# Nanobody swaps against a MoaD/ThiS family protein

Target, a MoaD/ThiS family protein (possibly one domain) from a Deltaproteobacteria bacterium: MRLRVHLFASLAKYSPSGEEKFELEIGPEMTVADLLAKLRVPPDAEIRVLVNGRHADAVARLAGGDEVFIFPPAAGG

Starting nanobody: QVQLVESGGGLVRTGGSLRLSCAASGSISSDALFKWYRQAPGLQREWIATIVDERLIPYASSVEGRFTGSRENEETVYLYLNNLEPEDTAVYYCEVEDYRRGRDYWGQGTQVTVSS

Co-folded model of the target and the binder:
């Protein structure tokens, strides 16, 4: 199963393809934390994640076809 | 108690444009997420955009490049619908996700109808 992943701003450096938008193959039971580890995003990085437009924490489970957006904290929030 | 009111829907021809508005009243967290969804008859509700802040607005791939979100202030957001096609016909909903409080708020929806 595949995810669509969008890395915003400075996080684009963690892209495996060099592109801000890419697809990634997932296994069963993959979580947001597992995805971040696979992308080599530091565990202490300040980031926010949306899955299909909804706020997601590290334990949220991912499914095939999910659109995942990863971005730094925005100014003001 | 939070209330959301959508407006700006209507009938347009293919290729036309509309601006939808969502105005919130009541107490929401400053980091709550304003979101746009739509639902066509007989289909599942579809996420369109999440307005994180003025400069950071994730879009669903199905509408990227055609729809643009924006934020006027902490209580009001817009969705600009461009190059509309009959497949965009749906009720468009505003949602506020106040994830710090564990609350979701929904508006009544505004109908968009795109004629060929």
């Amino acid at each position: 199963m595949r995810l669509r992943v969008h890395l915003f701003a400075s996080l684009a450096k963690y892209s495996p393809s060099g592109e801000e938008k890419f697809e990634l193959e997932i296994g069963p039971e993959m979580t947001v934390a597992d995805l971040l580890a696979k992308l080599r995003v530091p565990p202490d990085a300040e980031i926010r994640v949306l899955v299909n437009g909804r706020h997601a924490d590290a334990v949220a489970r991912l499914a095939g076809g999910d659109e995942v957006f990863i971005f730094p904290p925005a100014a003001g929030g | 108690q939070v209330q959301l009111v959508e407006s700006g829907g209507g009938l347009v021809r293919t290729g036309g444009s509309l601006r939808l508005s969502c105005a919130a009243s009541g107490s929401i967290s400053s980091d709550a997420l304003f979101k746009w969804y739509r639902q066509a008859p007989g289909l599942q509700r579809e996420w369109i955009a999440t307005i994180v802040d003025e400069r950071l607005i994730p879009y669903a791939s199905s509408v990227e490049g055609r729809f643009t979100g924006s934020r006027e202030n902490e209580e009001t957001v817009y969705l600009y619908l461009n190059n509309l096609e009959p497949e965009d016909t749906a009720v468009y909903y505003c949602e506020v996700e106040d994830y710090r409080r564990g609350r979701d708020y929904w508006g009544q929806g505004t109908q968009v109808t795109v004629s060929s």

The target's strands present a hydrophobic patch of Phe8, Leu50, Phe69 and Phe71, covered mainly by the binder's CDR2. Nearby, a target loop carrying Gly53, Arg54 and His55 meets CDR1 and CDR3. Numbering is sequential along each chain, with no antibody scheme, and residues belong to the binder unless assigned to the target. All structures are predicted, and each swap's effect is inferred from the computed interface rather than measured.

## 1. p.Leu56Phe

Leu56 in CDR2 rests against target Phe8 and Phe71. The phenylalanine mutant outperforms the start in silico and becomes the best design so far. The ring keeps those contacts and adds target Ala9 and Pro72, probably covering the hydrophobic patch more fully.

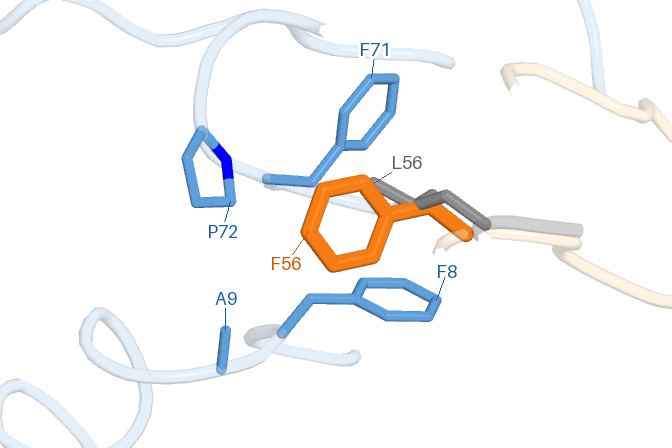
The p.Leu56Phe swap, with the old side chain gray, the new one orange, and target Phe8, Ala9, Phe71 and Pro72 blue. Each close-up shows one of several predicted models, with close polar atoms joined by dashes; some don't hold up in repeat predictions, and the text doesn't count them.

## 2. p.Pro58Tyr

Pro58 in CDR2 nestles among target Phe8, Leu50 and Phe69. With tyrosine, the modelled interaction gets much weaker. No reliable pose emerges, but the space may be too tight for an aromatic ring.

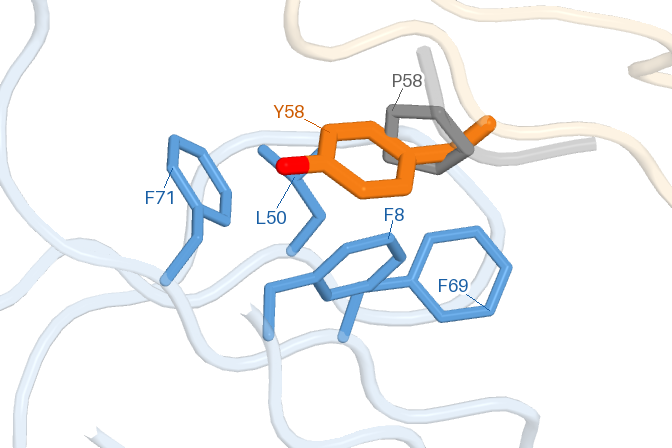
The p.Pro58Tyr swap beside target Phe8, Leu50, Phe69 and Phe71.

## 3. p.Glu95Tyr

Glu95 in CDR3 forms a salt bridge with target Arg54. The mutant comes out far behind in the prediction. Tyr95 finds no lasting partner, and although Lys35 gains a hydrogen bond to the target Gly53 backbone, the lost charge pairing apparently matters more.

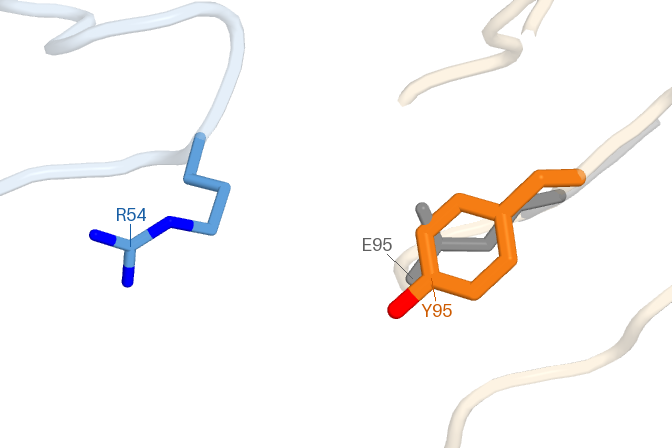
The p.Glu95Tyr swap with target Arg54.

## 4. p.Glu97Ile and p.Tyr99His

In CDR3, Glu97 lies against target Arg54 and His55, salt-bridging the former and hydrogen-bonding to the latter's backbone. Tyr99 touches target His55 and hydrogen-bonds to target Arg48. This mutant is predicted to bind far more weakly and cannot be placed with confidence. Isoleucine cannot supply glutamate's polar bonds, a plausible cause, though either swap could contribute.

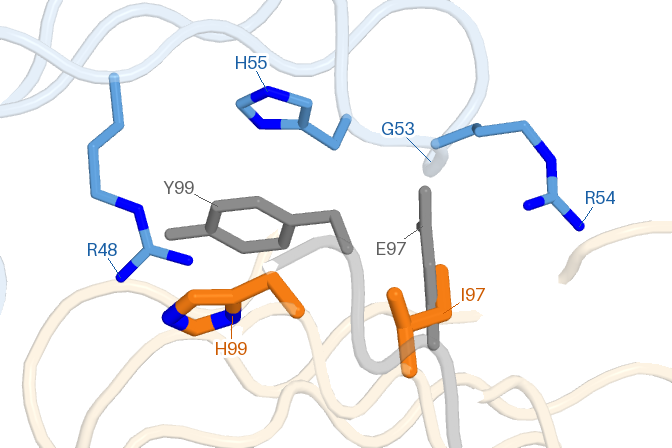
Swaps p.Glu97Ile and p.Tyr99His laid onto the earlier pose, with target Arg48, Gly53, Arg54 and His55.

## 5. p.Thr50Arg

Thr50 in CDR2 contacts target Leu50 and hydrogen-bonds to the target Gly53 backbone. Arginine underperforms badly in silico. The pose is uncertain, but a long, charged side chain probably cannot fit where threonine sits.

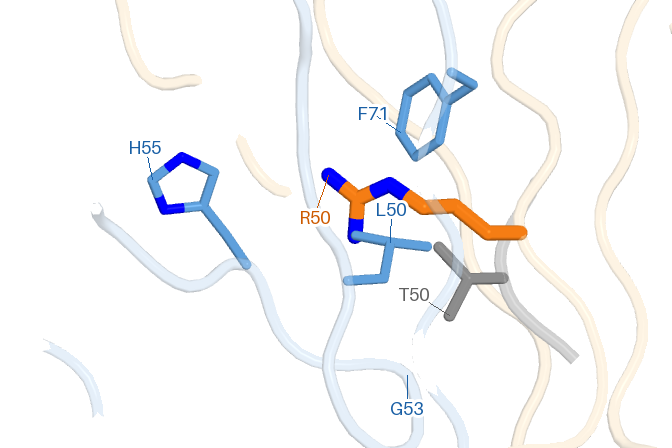
The p.Thr50Arg swap near target Leu50, Gly53, His55 and Phe71.

## 6. p.Thr50Asn

The same threonine, against target Leu50 and Gly53, now becomes asparagine. The modelled interaction gets weaker. Asn50 retains the packing and hydrogen bond and also presses against target Gly53, whose backbone gains a bond from Lys35. These contacts do not explain the decline.

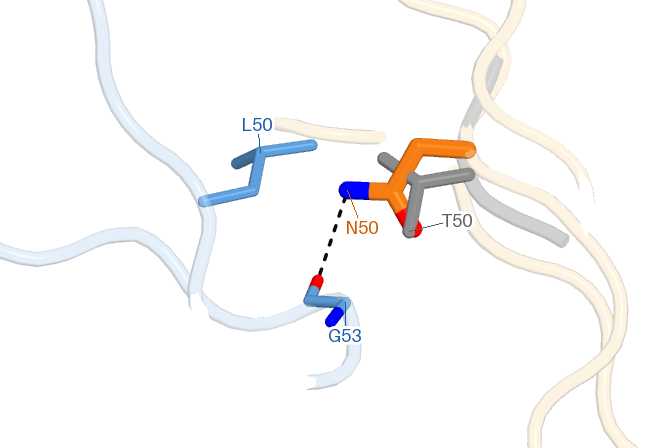
The p.Thr50Asn swap with target Leu50 and Gly53.

## 7. p.Glu97Leu and p.Tyr99Phe

Glu97 bonds to target Arg54 and His55, and Tyr99 to target Arg48. With both replaced by nonpolar residues, the mutant falls far behind in the prediction and has no dependable pose. Losing the carboxylate, the hydroxyl or both likely suits this polar surface poorly.

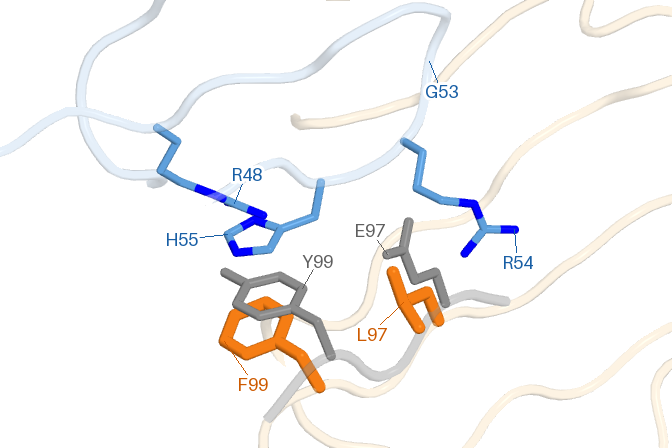
Swaps p.Glu97Leu and p.Tyr99Phe laid onto the earlier pose, with target Arg48, Gly53, Arg54 and His55.

## 8. p.Lys35Trp

Lys35 in CDR1 holds its positive charge close to that of target Arg54. The tryptophan mutant is predicted to bind much more weakly. Its placement is unresolved; the ring's bulk may cost more than removing the repulsion gains.

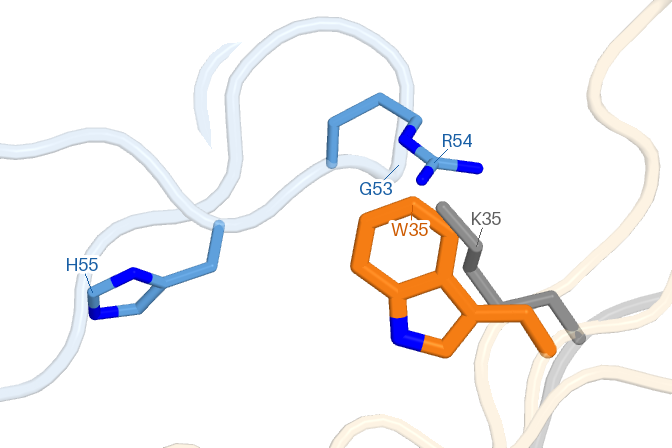
The p.Lys35Trp swap beside target Gly53, Arg54 and His55.

## 9. p.Phe34Met and p.Tyr99Trp

Phe34 in CDR1 has no consistent target contact, while Tyr99 meets target Arg48 and His55. The mutant comes out ahead in the prediction, so both swaps join Phe56 in the best design so far. Met34 stays off the target, and Trp99 lies against target His55 but loses target Arg48. The broader ring may pack better, or methionine may adjust the nanobody internally; their effects cannot be separated.

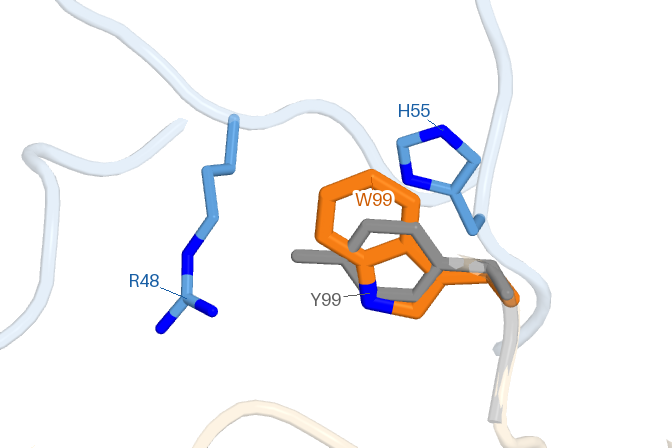
The p.Tyr99Trp swap with target Arg48 and His55.

## 10. p.Glu54Lys

Glu54 in CDR2 has no regular partner on the target. Reversing its charge leaves the modelled interaction about the same, and the swap is dropped. Lysine also finds no partner, which probably explains the indifference.

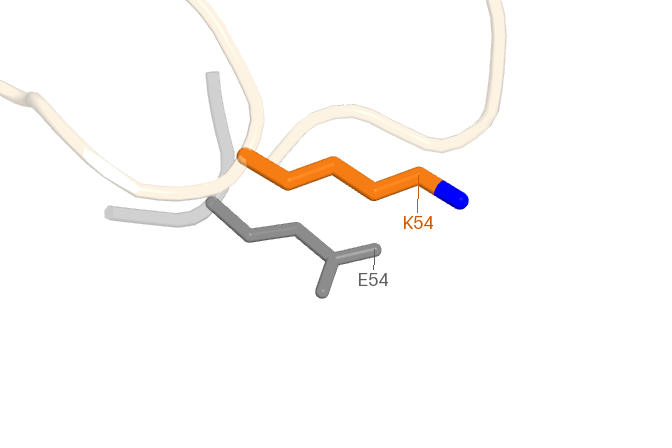
The p.Glu54Lys swap, with no target residue close enough to draw.

## 11. p.Asp31Tyr

Asp31 in CDR1 grazes target Arg48. The mutant roughly ties the best design so far in silico and is not kept. Tyr31 makes no persistent contact, suggesting that the original touch contributes little.

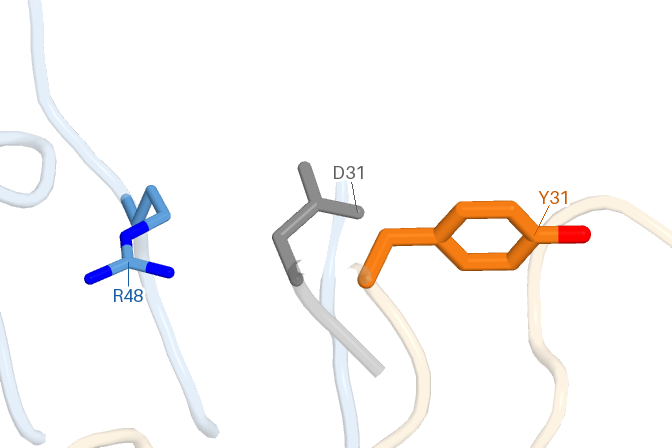
The p.Asp31Tyr swap with target Arg48.

## 12. p.Tyr59Phe

Tyr59 in CDR2 only brushes target Glu67 and Phe69. Predicted binding is essentially unchanged, and tyrosine stays. Phenylalanine makes the same glancing contacts, so the hydroxyl seems dispensable.

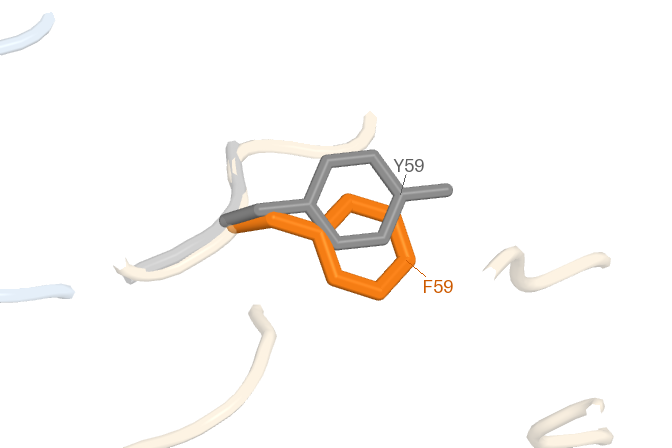
The p.Tyr59Phe swap, with no target residue within drawing distance.

## 13. p.Thr50Asn and p.Asp104Glu

Thr50 meets target Leu50 and Gly53, while Asp104 in CDR3 salt-bridges target Arg54. Together the swaps underperform in silico. Glu104 preserves the bridge, and Asn50 and Lys35 behave as in mutant 6. Asparagine is the likelier cause, having already fallen behind alone, though the contacts do not show why.

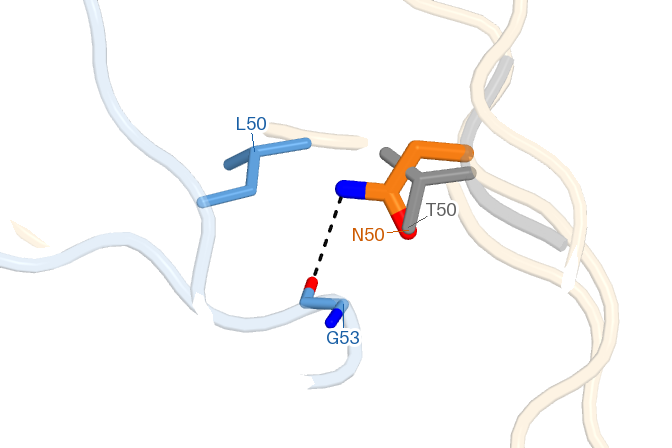
The p.Thr50Asn swap beside target Leu50 and Gly53.

## 14. p.Val52Ser

Val52 in CDR2 leans on target Phe71. The serine mutant is predicted to bind more weakly. Ser52 merely skims target Arg48 and Phe71, and framework Ser61 loses its backbone hydrogen bond to target Glu67. A smaller, polar side chain probably leaves the aromatic ring poorly covered.

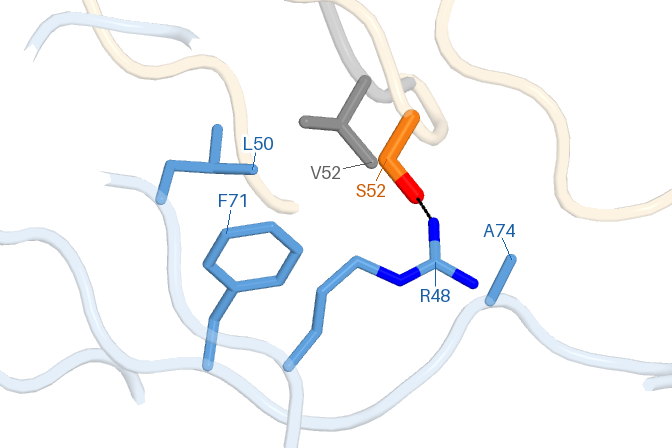
The p.Val52Ser swap among target Arg48, Leu50, Phe71 and Ala74.

## 15. p.Pro58Trp

Pro58, seated against target Phe8, Leu50 and Phe69, now becomes tryptophan. The prediction puts this mutant far behind, without a trustworthy pose. As with tyrosine, crowding or the loss of proline's backbone constraint could be responsible.

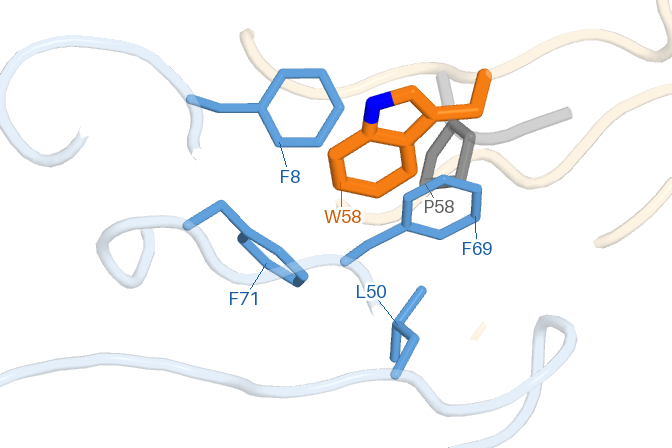
The p.Pro58Trp swap with target Phe8, Leu50, Phe69 and Phe71.

## 16. p.Arg55Glu

Arg55 in CDR2 touches target Ala75, in a loop near the chain's end. Glutamate comes out about level in the prediction and is not adopted. It holds no stable contact, so the alanine interaction appears minor.

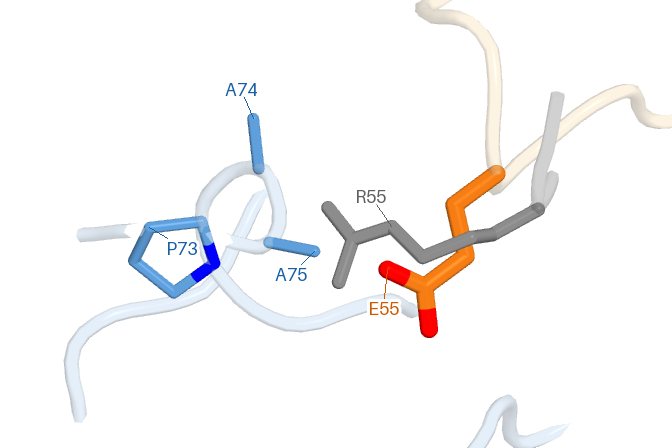
The p.Arg55Glu swap near target Pro73, Ala74 and Ala75.

## 17. p.Phe56Tyr and p.Glu97Phe

Phe56 covers target Phe8, Ala9, Phe71 and Pro72, while Glu97 bonds to target Arg54 and His55. The modelled interaction gets far weaker, and the pose is unreliable. Loss of the acid would fit mutants 4 and 7, but a hydroxyl on the hydrophobic patch may also hurt.

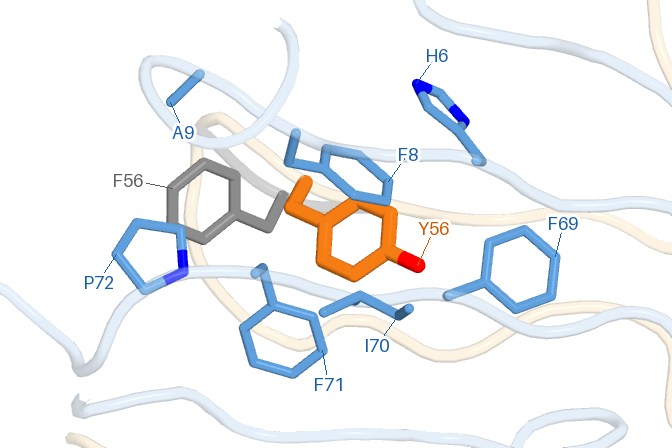
The p.Phe56Tyr swap laid onto the earlier pose, with target residues including Phe8, Ala9, Phe71 and Pro72.

## 18. p.Arg55Tyr

Arg55, still against target Ala75, becomes tyrosine. The mutant performs about equally in silico, so arginine remains. Tyr55 settles on no target residue, again suggesting a peripheral position.

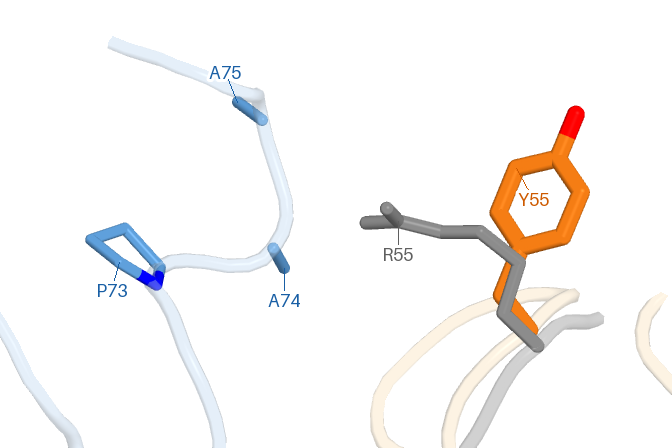
The p.Arg55Tyr swap near target Pro73, Ala74 and Ala75.

## Final design

The overall best is mutant 9, carrying p.Phe34Met, p.Leu56Phe and p.Tyr99Trp: QVQLVESGGGLVRTGGSLRLSCAASGSISSDALMKWYRQAPGLQREWIATIVDERFIPYASSVEGRFTGSRENEETVYLYLNNLEPEDTAVYYCEVEDWRRGRDYWGQGTQVTVSS

It is predicted to bind much more tightly than the start, with moderate confidence in the modelled interface.

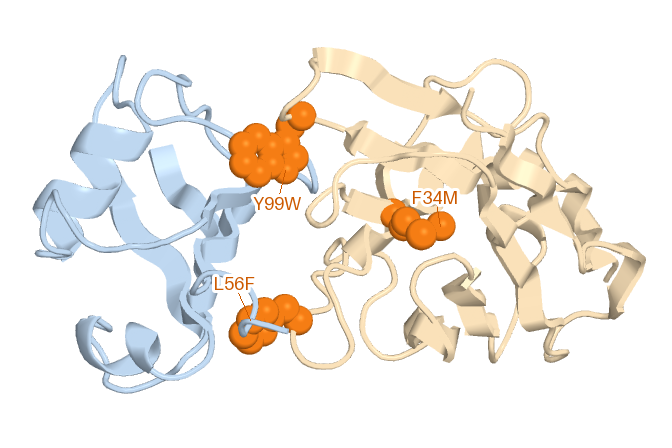
The final complex, with the target pale blue, the binder pale orange and side chains that differ from the start as orange spheres.

## What this target wants

On the hydrophobic patch, the predictions favor nonpolar binder residues sized to their places: phenylalanine over leucine at 56, valine over serine at 52, and compact proline at 58. At the patch's edge, Thr50 is preferred to asparagine or arginine.

Around target Arg54, they favor acids. Glu95 has the most direct support, and Asp104 shares the charge pairing. Every mutant lacking Glu97 falls far behind, though each carries another swap. Trp99 against target His55 is favored in combination with Met34.

Leu33 and framework Tyr37, Trp47, Ser61 and Glu64 also contact the target in the final model but are untested. The swaps tried at binder positions 31, 54, 55 and 59 make little difference. The predictions argue most strongly against large rings at 35 or 58, arginine at 50, and removing the acids that face target Arg54.